The target was a Rubicon Homology domain-containing protein from Panagrolaimus sp. JU765.

Target sequence: MMKIFKLREKLSLVAVYLLSCKHSVAEDLKKRIWPQDYLYSDIHLYSFSDLENVISGVLEKKLNALIKFTINHVENCKLCLQKGFICELCSAKKIIYPFQVDVADRCHDCGAVYHIKCFKGVECPKCIRKAKYASQRKSNLPLE

Starting nanobody, numbered sequentially along the chain: EVQLVESGGGLVQAGGSLRLSCVASGITVSTSPLAWYRQPPGNERDWVATIVRGFIMYADSVKGRFTVSRDNAKNTLYLQMNSLEPEDTATYYCWDFFSWIWGQGTLVTVSS

Predicted complex (target, then binder):
Amino acid sequence: MMKIFKLREKLSLVAVYLLSCKHSVAEDLKKRIWPQDYLYSDIHLYSFSDLENVISGVLEKKLNALIKFTINHVENCKLCLQKGFICELCSAKKIIYPFQVDVADRCHDCGAVYHIKCFKGVECPKCIRKAKYASQRKSNLPLE
Amino acid sequence: EVQLVESGGGLVQAGGSLRLSCVASGITVSTSPLAWYRQPPGNERDWVATIVRGFIMYADSVKGRFTVSRDNAKNTLYLQMNSLEPEDTATYYCWDFFSWIWGQGTLVTVSS
């Protein structure tokens, strides 16, 4: 059961990329998941059919196939690549995404994405810059 | 820079209606994945609804009572709240998925 929650979380993250892509891509995803679209929109919902599929392993197989399909699109689509990140804490230039939970970590304050290893024990550089710009704005405003 | 500004909150009687607005800049409301969240007093922030282009999802607690819409010309996201209950009392936030930017929030208080 815990494994299914993790797969649904991953799918919910990757699905947003396809739903935001070309209309044909979004429609293809919708057709693949219908009528089980709740699998990526509310990770705490289960139907009676979902419970039967967990017991048989069918649900896990379907979730893995959908995740593979969605990730393959994201990694090969110019529009979706524009929504990826390059970790500024190292010299690597390969695009990473928050759904790559084994290699990428996300700042929960600003949403910036870094490699897990690079971000360990480090203050988020984007948050530091935002705080500096916010301080500059306050110092430039008239006192009331 | 991405900025989201919520408005339309206030005091309303149980059973009443209220429409919240989220005016966006730095993103295009028609194409950006956007969400409404709410934070009841003393509690964690709860998901309310998400809109991704023409696809809209609602939390079970608001389904049938709340409606998300947008005005692309005004670059504004709306939350129409009907049949309000005291448990709907919260600060309501607009959120952009890709930029991870939150609005400042607008307080909705539902009295019995």

All structures and binding effects here are model predictions, and experiments might show otherwise.

The first mutant changed phenylalanine 55 to valine in CDR2, and phenylalanine 97 to tyrosine and serine 99 to asparagine in CDR3. Its predicted binding was improved. Phe55 had lain against the target's Lys30, Asp37 and Tyr40, whereas valine only grazed Lys30. Tyr97 kept the hydrophobic contacts with target Leu13 and Val16 but lost Tyr17, and position 99 stayed peripheral. Elsewhere, binder Glu1 gained a salt bridge to target Lys130, binder Trp47 met target Ser41 and Asp42, and binder Asp60 no longer sat near the like-charged Asp42. These changes may have outweighed the lost packing, and all three edits were carried forward.

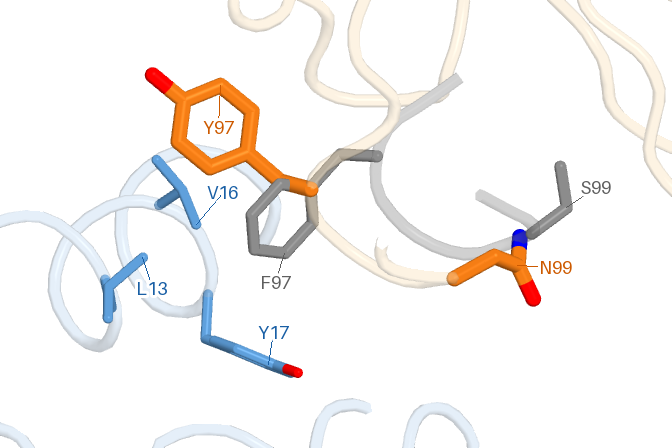
Phenylalanine 97 to tyrosine and serine 99 to asparagine near target Leu13, Val16 and Tyr17, with old side chains gray, new ones orange and target residues blue. Each close-up shows one of several predicted models, with close polar atoms joined by dashes; the text goes by what most predictions agree on, which may be fewer bonds.

Changing arginine 53 to serine and glycine 54 to asparagine, in CDR2, was predicted to stabilize the complex. Arg53 had packed against target Ser20 and hydrogen-bonded to its backbone, while serine merely brushed Leu19. Asn54 added a faint contact with target Lys30. Binder Phe98 also lost Ser20, and Asp60 was again near target Asp42, so the contacts did not explain the gain. Both edits were kept.

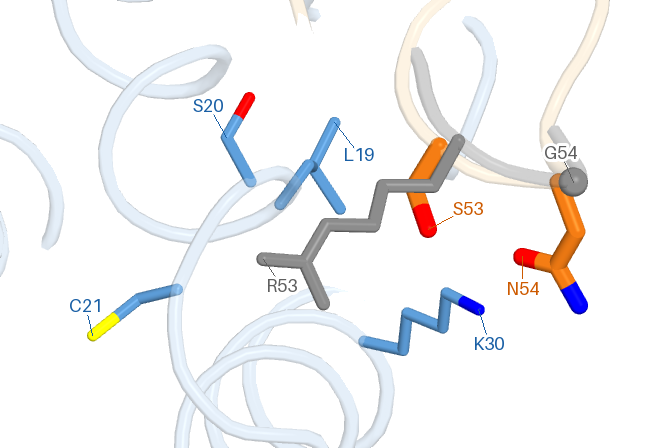
Arginine 53 to serine and glycine 54 to asparagine near target Leu19, Ser20, Cys21 and Lys30.

The next mutant combined methionine 57 to isoleucine in CDR2 with tyrosine 97 to leucine and asparagine 99 to tryptophan. The computed verdict was a large loss, with no reliable binding pose. Met57 had rested on target Tyr40 and Ser41, and Asn99 had skimmed Phe85, Arg106 and Gly111. Branching at 57, a missing ring at 97 or bulk at 99 could each have spoiled the fit.

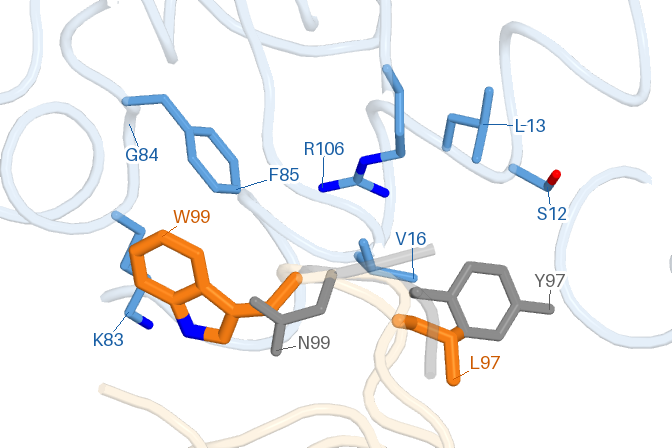
Asparagine 99 to tryptophan and tyrosine 97 to leucine near target Leu13, Val16, Phe85 and Arg106.

With phenylalanine 98 to proline, in CDR3, predicted binding was much weaker than in the best design so far. The ring had packed against target Tyr17 and Lys83, and the mutant could not be placed with confidence. Proline both removes the aromatic surface and constrains the backbone.

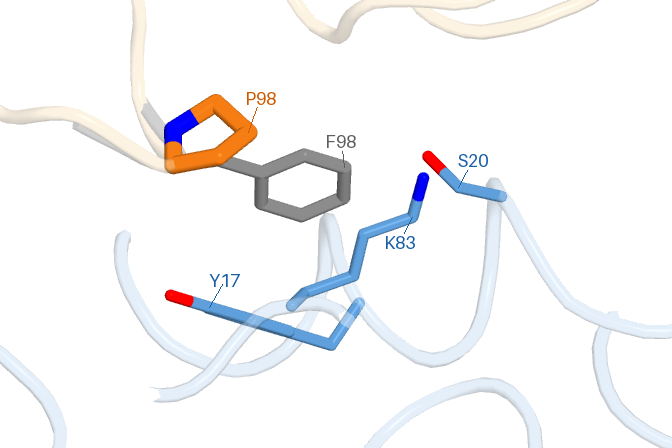
Phenylalanine 98 to proline, laid onto the earlier design's pose, near target Tyr17, Ser20 and Lys83.

Modelled binding of the phenylalanine 98 to leucine mutant was severely impaired. Again no dependable pose emerged. Leucine is hydrophobic and spares the backbone proline's constraint, which suggested that target Tyr17 and Lys83 needed the size or flat face of the ring.

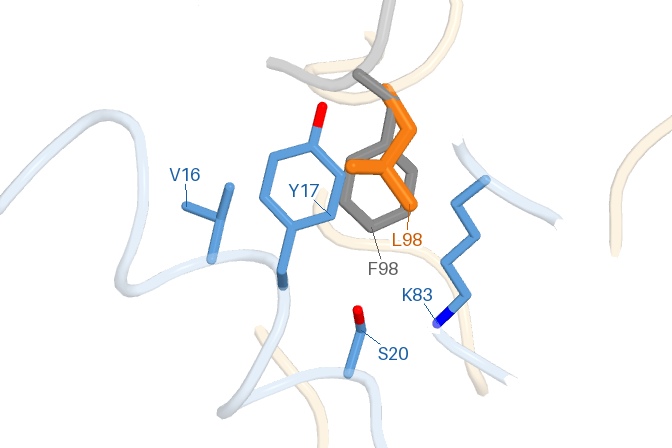
Phenylalanine 98 to leucine near target Val16, Tyr17, Ser20 and Lys83.

Changing asparagine 54 to glycine, asparagine 99 to glutamine and, also in CDR3, tryptophan 100 to tyrosine greatly destabilized the modelled complex. Trp100 had spanned target Leu13, Pro98, Phe99 and Arg106. Tyrosine kept Pro98, Arg106 and a backbone hydrogen bond to Arg106, but lost the other two. Gln99 behaved like asparagine, and Gly54 gave up the touch on target Lys30. The smaller ring was a plausible, though not isolated, cause.

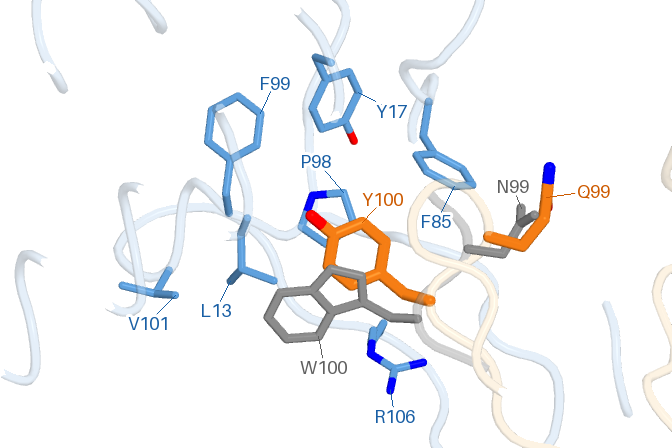
Tryptophan 100 to tyrosine and asparagine 99 to glutamine near target Leu13, Phe85, Pro98, Phe99 and Arg106.

For leucine 34 to isoleucine, in CDR1, the predicted verdict was a gain. Neither side chain made a lasting contact with the target, but the like-charge approach of binder Asp60 to target Asp42 disappeared. The effect was presumably indirect, perhaps through the nanobody's own packing. Ile34 joined the best design so far.

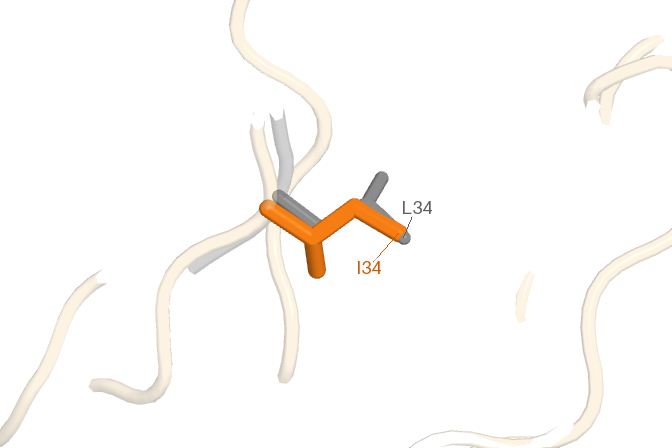
Leucine 34 to isoleucine, with no target residue close enough to be drawn.

With valine 52 to serine in CDR2, and tyrosine 97 to histidine and isoleucine 101 to valine in CDR3, predicted binding was far weaker than in the best design so far. No pose was convincing. Val52 had nestled against target Val16, Leu19 and Ser20, and Ile101 against Gly111. Serine and histidine both offered more polar groups to a largely hydrophobic helix face, a likely mismatch.

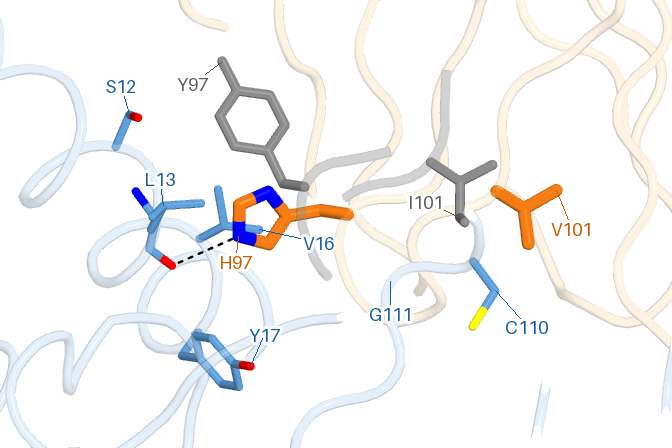
Tyrosine 97 to histidine and isoleucine 101 to valine near target Leu13, Val16, Cys110 and Gly111.

A mutant carrying proline 33 to isoleucine in CDR1, valine 55 to tryptophan and methionine 57 to leucine was heavily impaired in predicted binding. Pro33 had sat on target Val16, Val55 near Lys30, and Met57 on Tyr40 and Ser41. The mutant had no trustworthy pose, so its contacts could not identify the cause.

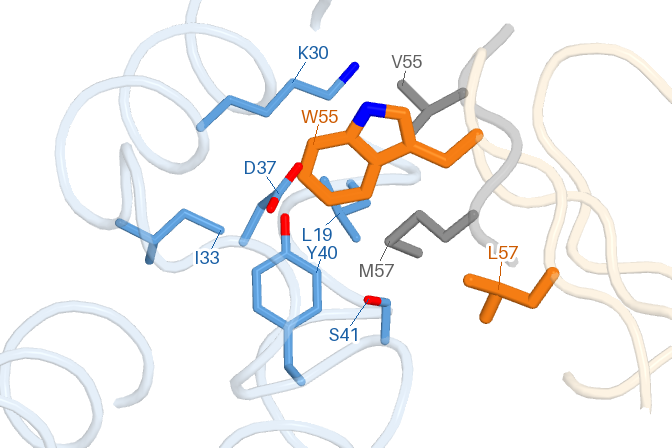
Valine 55 to tryptophan and methionine 57 to leucine near target Lys30, Asp37, Tyr40 and Ser41.

Proline 33 to alanine with tyrosine 97 to tryptophan was predicted to destabilize the complex greatly. Alanine only grazed target Val16. Trp97 kept Val16 but traded Leu13 for Tyr17, Pro98 and a backbone hydrogen bond to Arg106. The nanobody shifted, parting its Trp47 from target Ser41 and Asp42 and its Met57 from Tyr40. New hydrogen bonds to target Lys30 and Lys83 apparently did not compensate.

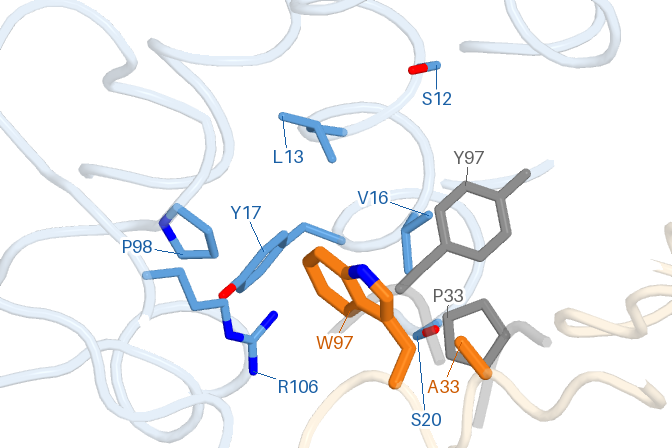
Tyrosine 97 to tryptophan and proline 33 to alanine near target Leu13, Val16, Tyr17, Pro98 and Arg106.

For proline 33 to aspartate with tyrosine 97 to phenylalanine, the computed verdict was a heavy loss. The binding pose became uncertain. Phenylalanine had packed well at 97 in the starting design, so suspicion fell on the aspartate, which would put a charge against the target's nonpolar Val16.

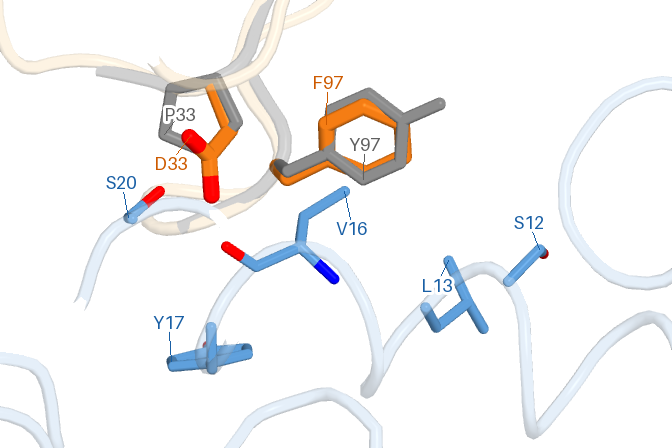
Tyrosine 97 to phenylalanine and proline 33 to aspartate, laid onto the earlier design's pose, near target Leu13, Val16 and Tyr17.

With valine 52 to tyrosine and phenylalanine 98 to leucine, modelled binding was much weaker than in the best design so far. No reliable pose was found. Tyrosine might have crowded target Val16, Leu19 and Ser20, but Leu98 alone had already been enough to lose the pose.

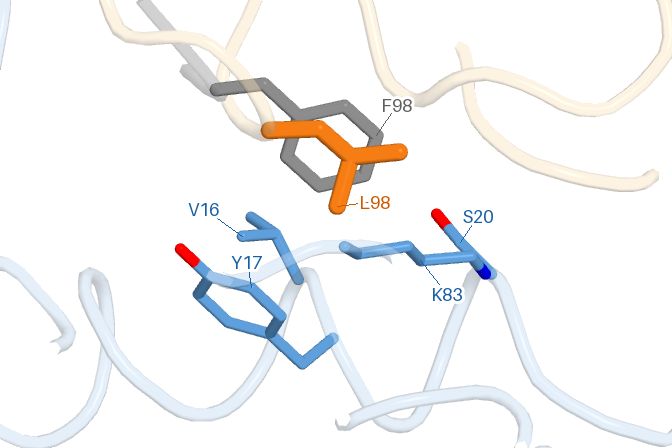
Phenylalanine 98 to leucine near target Val16, Tyr17, Ser20 and Lys83.

Predicted binding of the mutant with proline 33 to leucine and isoleucine 101 to lysine was badly impaired. Leu33 still met target Val16, but Lys101 left Gly111. The nanobody moved, gaining hydrogen bonds to target Lys30 and Arg106 while losing the same Trp47 and Met57 contacts as the Ala33 mutant. Proline's rigidity may have helped hold the original orientation.

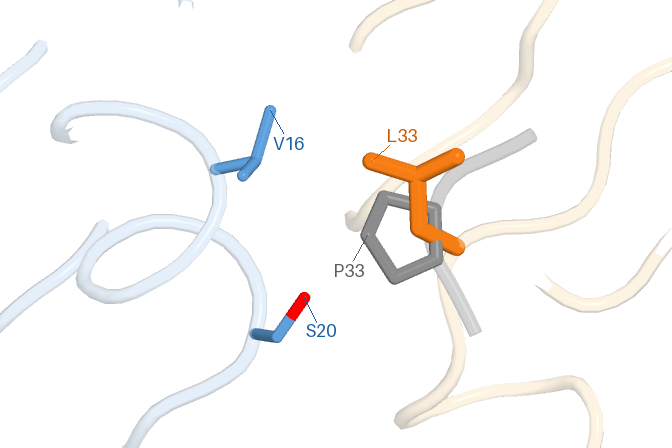
Proline 33 to leucine near target Val16 and Ser20.

Together, proline 33 to glycine, valine 52 to leucine and tryptophan 100 to arginine strongly destabilized the predicted complex. The mutant could not be positioned confidently. Two contacts with target Val16 were altered at once, and arginine would bring a like charge toward target Arg106 in place of a broad ring.

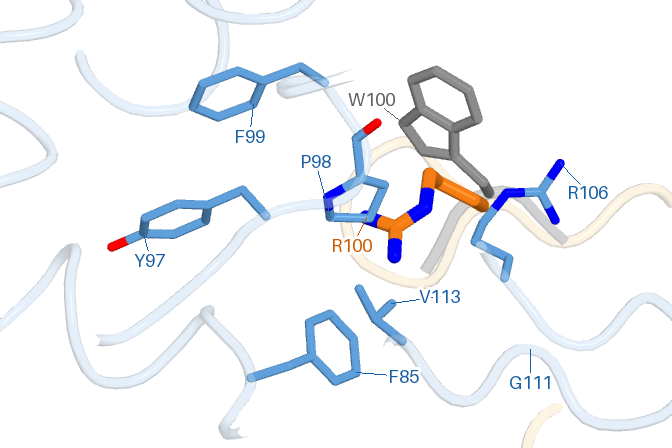
Tryptophan 100 to arginine, laid onto the earlier design's pose, near target Phe85, Pro98, Phe99 and Arg106.

For tyrosine 97 to phenylalanine, phenylalanine 98 to tryptophan and isoleucine 101 to threonine, the predicted verdict was a large loss. Phe97 added target Tyr17 and Trp98 added Val16, while Thr101 lost Gly111. The pose shifted, separating binder Trp47 from target Ser41 and Asp42, and binder Val52 from Ser20. Extra local packing seemed to come at the expense of the wider fit.

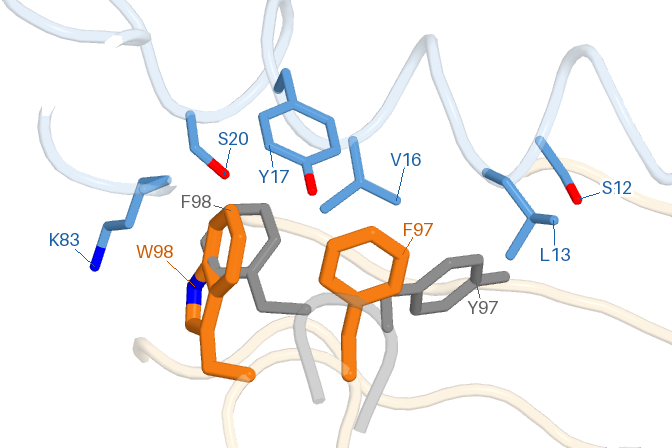
Phenylalanine 98 to tryptophan and tyrosine 97 to phenylalanine near target Leu13, Val16, Tyr17 and Lys83.

With tyrosine 97 to valine and phenylalanine 98 to valine, computed binding was far weaker than in the best design so far. No credible pose remained. Two short side chains probably could not cover target Leu13, Val16, Tyr17 and Lys83 as the rings had.

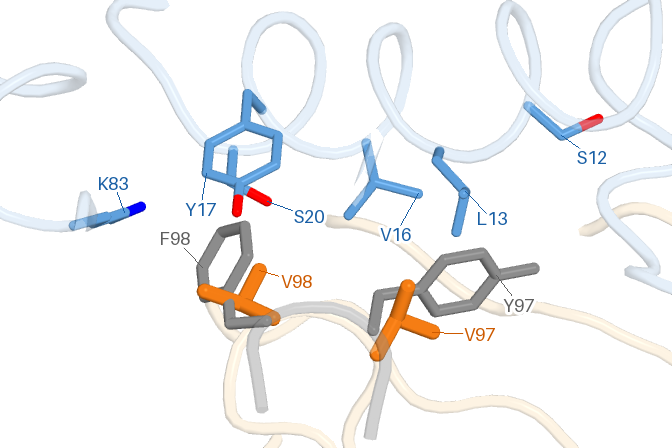
Phenylalanine 98 to valine and tyrosine 97 to valine near target Leu13, Val16, Tyr17 and Lys83.

The best design overall carried Ile34, Ser53, Asn54, Val55, Tyr97 and Asn99. It was predicted to bind far better than the starting nanobody, with moderate confidence in the interface.

Final sequence: EVQLVESGGGLVQAGGSLRLSCVASGITVSTSPIAWYRQPPGNERDWVATIVSNVIMYADSVKGRFTVSRDNAKNTLYLQMNSLEPEDTATYYCWDYFNWIWGQGTLVTVSS

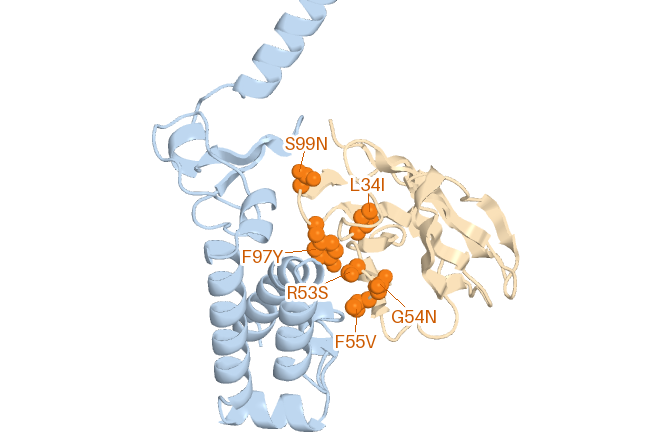
The final complex, with the target pale blue, the binder pale orange and side chains that differ from the start as orange spheres.

Against this target, the predictions favored a binder that covered the helix face at Leu13, Val16, Tyr17 and Leu19 with closely fitting, largely hydrophobic side chains. The firmest preference, tested by single edits, was for phenylalanine over leucine or proline at binder position 98, against target Tyr17 and Lys83. Combined edits suggested tyrosine at 97, compact Pro33 and Val52 against target Val16, and tryptophan at 100 to span target Leu13, Pro98, Phe99 and Arg106. Around this core, the favored pose kept binder Trp47 and Met57 on the target's Tyr40 to Asp42 stretch and binder Ile101 on target Gly111, while small or polar residues sufficed at 53 to 55 and 99. The predictions argued against removing the CDR3 rings, bringing charge into the hydrophobic core, and gaining local contacts at the cost of shifting the whole nanobody.